# A minibinder at the surface of a 3'-5' exonuclease

The target was a 3'-5' exonuclease from Desulfovibrionaceae.

Target sequence: MTTDSLDIPQQYLRAFTKEEINEMPLRHYEGEVVVVRSKSDLEQALEGMRDSSLLGFDTETRPVFKKGKKPGPPSLLQLATADCAYVFQLGVLPLDKGVCDILANRRILKTGVAVRDDILGLQKHSRFKPSGFVDLSDITAKYNLQTHGLRNMAANLLGFRISKSAQCSNWAKDKLTRQQVLYAATDAWISRELYLALEELGLT

Starting binder: MTKRYEQGNFVFIKIVDEKGGDQKLAIYDLEGDYYGIGDFGPEGSTAQLLENIDDPELREAVRQVLEQIEAEDNQ

All structures and outcomes described here were computed, and none was measured in an experiment.

## The binder's loops and strands

The first round made the loop replacements G20T and E43P, giving a better predicted binder that became the working design. Gly20 had made a backbone hydrogen bond to target Lys18, whereas Thr20 made one to target Asn152 and rested against His148. Pro43 gave up the glutamate's hydrogen bond to the backbone of target Lys164. The new contacts around Thr20 may have outweighed that loss, although neither replacement was tested alone.

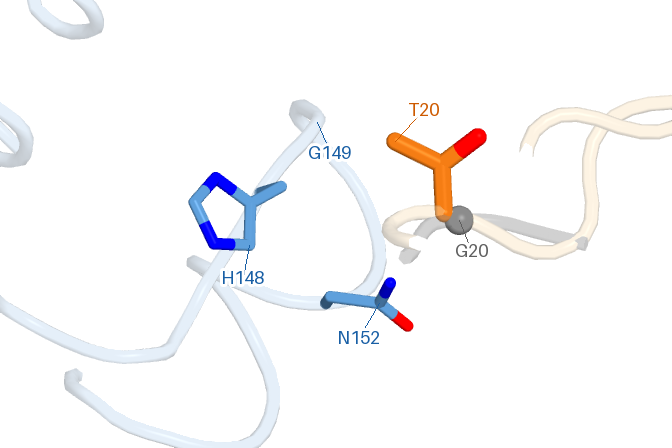
G20T near target His148, Gly149 and Asn152, with the old binder laid onto the new pose (old side chain gray, new orange, target residues blue). The close-ups each come from a single predicted structure, whose polar contacts are dashed; the discussion ignores those that don't recur across predictions.

Round two brought Y35W and D39P to the fourth strand; the pair was predicted to boost binding and was kept. Like the tyrosine, Trp35 paired its backbone with target Lys66 and lay against Lys66 and Lys67, but offered their aliphatic stems a broader ring. Pro39 settled against target Gln167 and Cys168, which the aspartate had only grazed. Elsewhere, binder Lys19 gained a salt bridge to target Asp58. Any of these changes could have contributed.

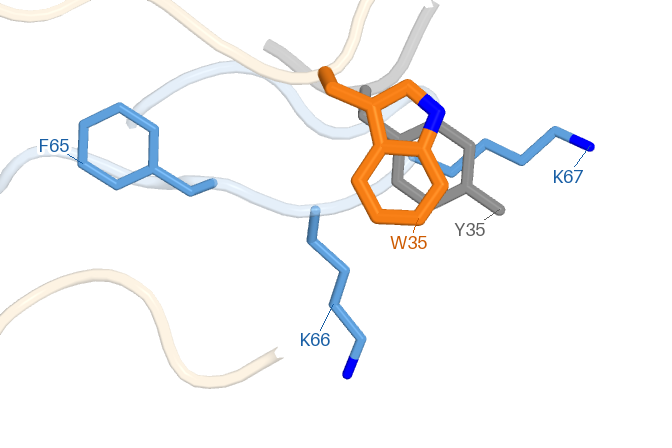
Y35W beside target Phe65, Lys66 and Lys67.

Round three combined D33F in a loop with P39N in the fourth strand, and came out far behind in the prediction, leaving the working design unchanged. Asp33 had formed a salt bridge with target Lys67, and Pro39 had met target Gln167 and Cys168. The variant could not be placed reliably on the target, so the cause remained uncertain.

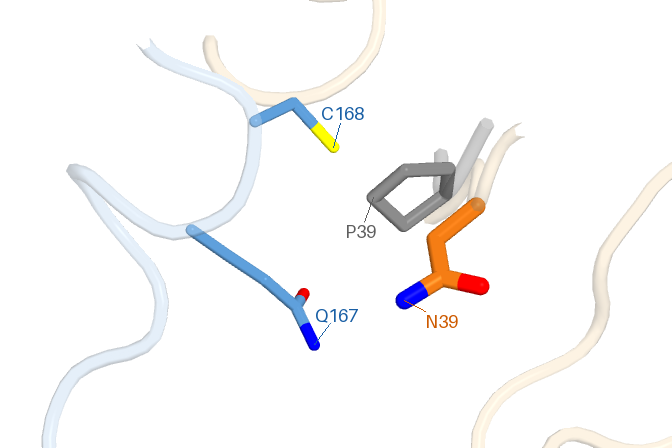
P39N with target Gln167 and Cys168.

In round four, D22Q in the third strand and P43S in a loop gave a much poorer predicted binder and were dropped. Gln22 still touched target Lys164, but lacked the aspartate's salt bridge to it and its hydrogen bond to target Gln167. Ser43 hardly reached the target, so the lost charge seemed the likelier cause.

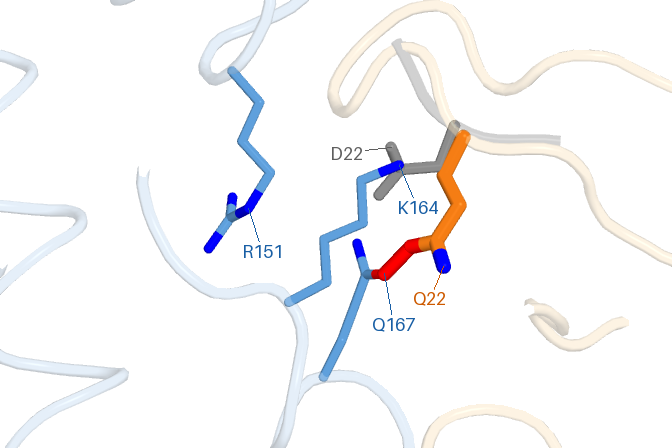
D22Q among target Arg151, Lys164 and Gln167.

Round five tried D33Y with the fourth-strand replacement G38I. Together they were predicted to be harmless but no improvement, and were not kept. Tyr33 stayed against target Lys67 without the salt bridge, while Ile38 reached target Phe65, which glycine had scarcely touched. Added nonpolar contact may have offset the lost charge pair.

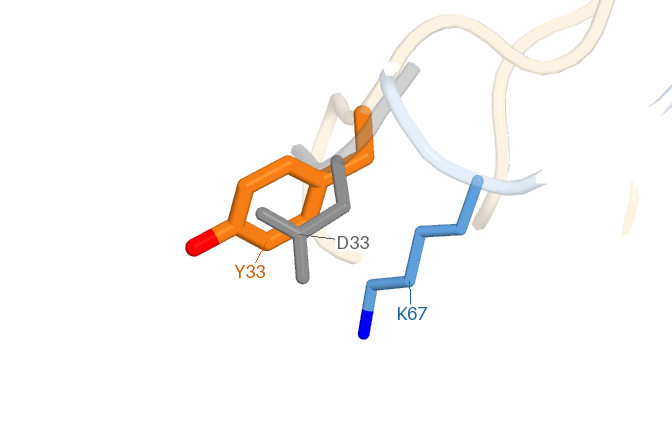
D33Y next to target Lys67.

## The binder's helices and third strand

Round six placed L49E in the first helix and L58V in the second. The variant was expected to be a weaker binder and was set aside. Leu49 had lain against target Phe65 and Cys168, but Glu49 kept only Cys168, while position 58 remained marginal. A carboxylate was probably a poor substitute for leucine beside an aromatic ring.

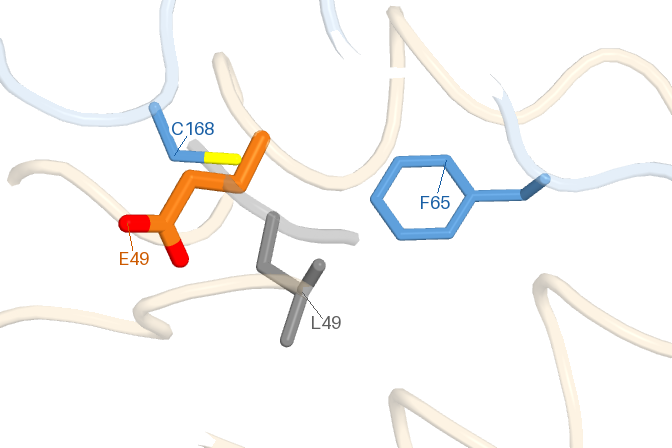
L49E with target Phe65 and Cys168.

D22A and the first-helix replacement Q48E, in round seven, were predicted to be very harmful and were not adopted. Ala22 kept none of the aspartate's contacts with target Lys164 and Gln167. Gln48 had hydrogen-bonded to the backbone of target Ser165 and Cys168, whereas Glu48 merely leaned on Ser169. An amide can donate hydrogen bonds to backbone carbonyls and a carboxylate cannot, so both replacements plausibly carried a cost.

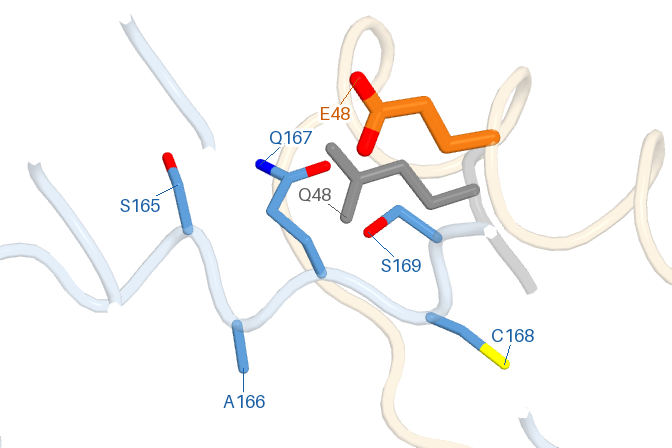
Q48E along the target stretch from Ser165 to Ser169.

Round eight tested D29W alone, in the third strand. It was predicted to diminish binding sharply and was discarded. Asp29 had only brushed target Lys67, and the variant had no trustworthy placement, so the contacts did not explain the size of the loss. The bulky ring may not have fitted, or the negative charge near the lysine may have mattered.

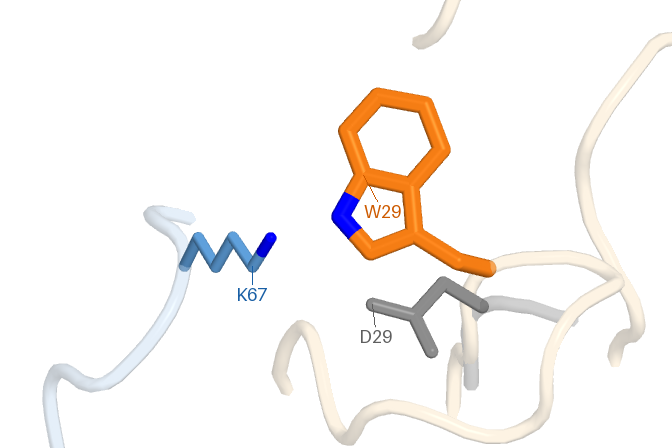
D29W near target Lys67.

## Around target Phe65, Lys66 and Lys67

With W35E, round nine produced a far poorer predicted binder, and the working design stood. Trp35 had covered target Lys66 and Lys67, but with glutamate no dependable complex emerged. Although an acid might seem a natural partner for lysines, this site apparently preferred a broad ring against their stems. Glutamate also favors strands less, which may have disturbed the backbone pairing.

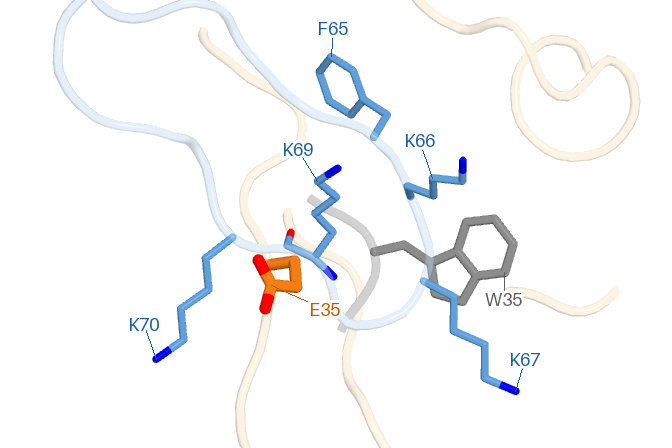
W35E laid onto the earlier design's pose, with target Phe65, Lys66, Lys67, Lys69 and Lys70.

Round ten introduced N52L in the first helix, which was predicted to be helpful and was carried forward. Asn52 had touched target Pro63 and Phe65 and hydrogen-bonded to the backbone of Cys168. Leu52 surrendered that bond but nestled against all of these residues, along with target Ser169 and Asn170. Nonpolar packing between these target loops appeared to be worth more than the hydrogen bond.

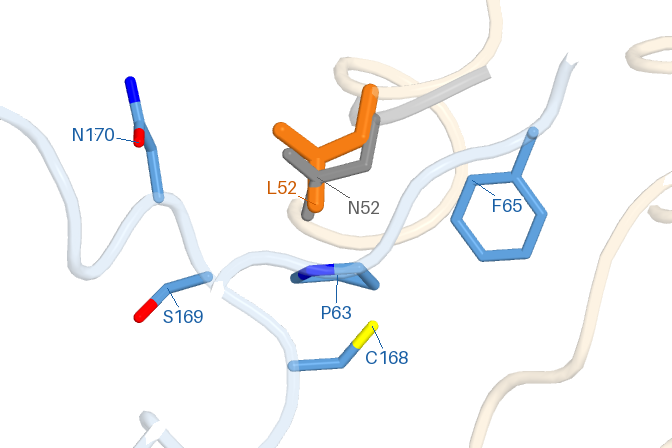
N52L among target Pro63, Phe65, Cys168, Ser169 and Asn170.

Round eleven paired W35Y with L58F; the variant came out far behind in the prediction and was not retained. It had no reliable pose to compare with Trp35 lying on target Lys66 and Lys67. Tyrosine had made those same contacts in the starting binder, which suggested that Phe58 might have crowded the fold where leucine had only skimmed target Phe65. The two effects could not be separated.

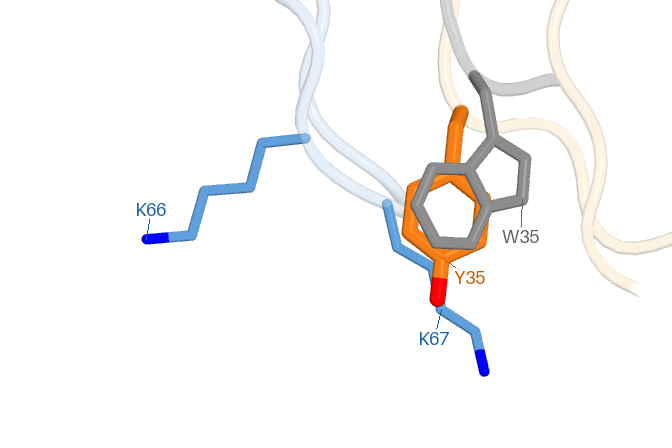
W35Y beside target Lys66 and Lys67.

The loop replacements T20S and I53E, in round twelve, were expected to make a much weaker binder and were dropped. Ser20 preserved the backbone hydrogen bonds that Thr20 by then made with target Leu150 and Arg151. Glu53 still touched target Phe65, as isoleucine had, and even added a hydrogen bond to its backbone. No lost contact explained the result, but shielding a charge from water beside that ring may have been costly.

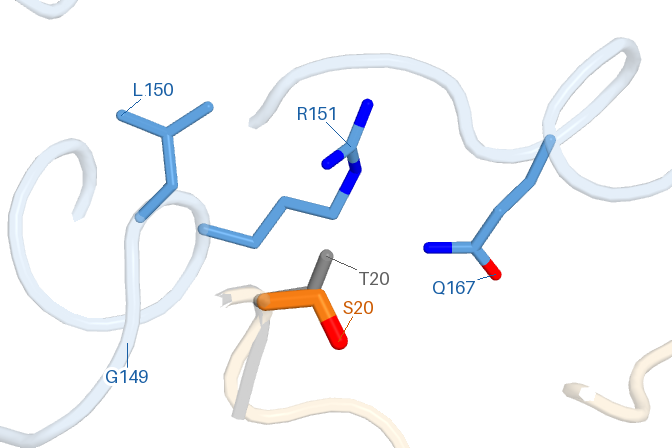
T20S with target Gly149, Leu150, Arg151 and Gln167.

## Around target Lys164 and Asp58

Round thirteen restored the starting glutamate through P43E and added S45L in the first helix. This variant came out ahead in the prediction and became the working design. Where proline had made no lasting contact, Glu43 hydrogen-bonded to the backbone of target Lys164 and touched Ser165. Leu45 lay against both of those target residues, whereas binder Ser45 had barely reached Ser165. Either replacement could have supplied the gain.

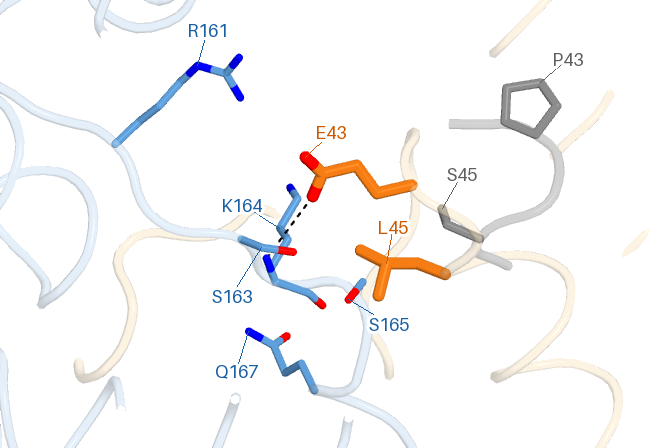
P43E and S45L near target Arg161, Ser163, Lys164, Ser165 and Gln167, with the old binder laid onto the new pose.

In round fourteen, the loop replacement K19D and the helix replacement L49M were predicted to diminish binding and were not kept. Lys19 had formed salt bridges with target Asp58 and Asp118, and hydrogen bonds to the backbone of Thr59 and Leu150. Asp19 lost these and rested on target His148. Since Met49 kept the leucine's contact with target Phe65, the reversed charge was the more likely explanation.

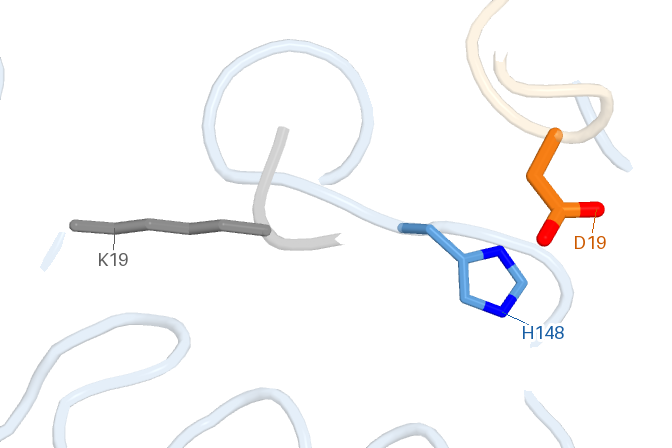
K19D beside target His148, with the old binder laid onto the new pose.

Round fifteen joined K19L to W35E, a combination that was predicted to be very harmful and was rejected. No credible pose was obtained. Leucine could not reproduce the lysine's salt bridges, but W35E alone had already caused a large predicted loss, so the share due to K19L was unknown.

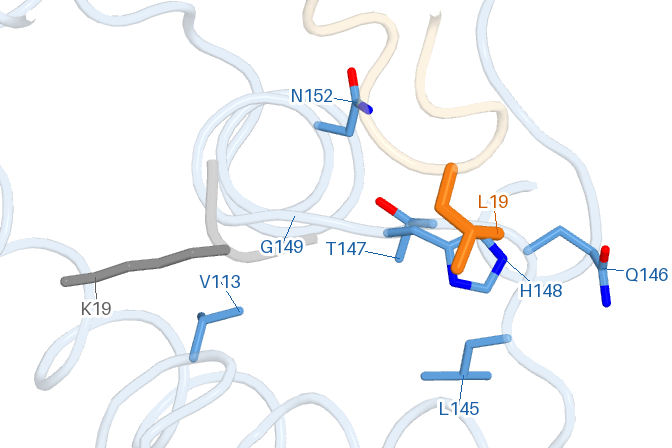
K19L laid onto the earlier design's pose, with target Val113, Leu145 to Gly149, and Asn152.

## The whole interface

The best design was that of round thirteen, a far better predicted binder than the start. It carried G20T, Y35W, D39P, S45L and N52L.

Final binder: MTKRYEQGNFVFIKIVDEKTGDQKLAIYDLEGDYWGIGPFGPEGLTAQLLELIDDPELREAVRQVLEQIEAEDNQ

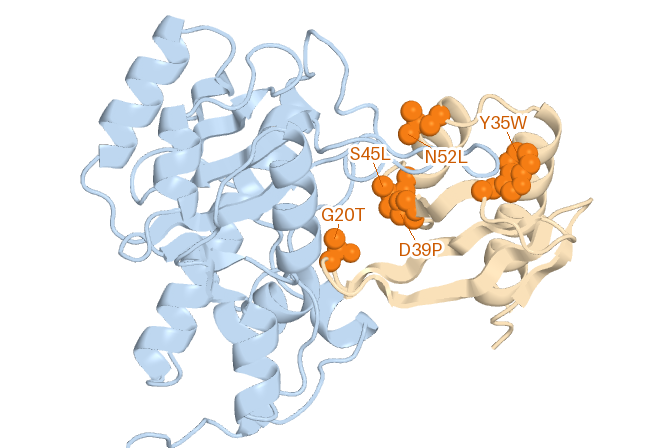
The final complex, with the target pale blue, the binder pale orange and side chains that differ from the start as orange spheres.

The predictions favored a nonpolar cluster around target Phe65, formed by binder Ile27, Leu49, Leu52 and Ile53. Beside it, they favored an aromatic residue at binder position 35, tryptophan in the best design, with its backbone paired to target Lys66. Binder Pro39 and Leu45 added packing along target Lys164 to Cys168, though neither was tested alone.

The preferred polar contacts were specific: binder Lys19 faced target Asp58 and Asp118, binder Asp22 faced target Lys164 or Arg151, and binder Asp29 lay near target Lys67. Binder Gln48 offered its amide, and Thr20 its backbone, to the target's main chain. The predictions argued against acids at binder positions 19, 35, 48, 49 and 53, against removing the charge at 22, and against large rings at 29 and perhaps 58. Of these cautions, only those at 29 and 35 rested on single replacements.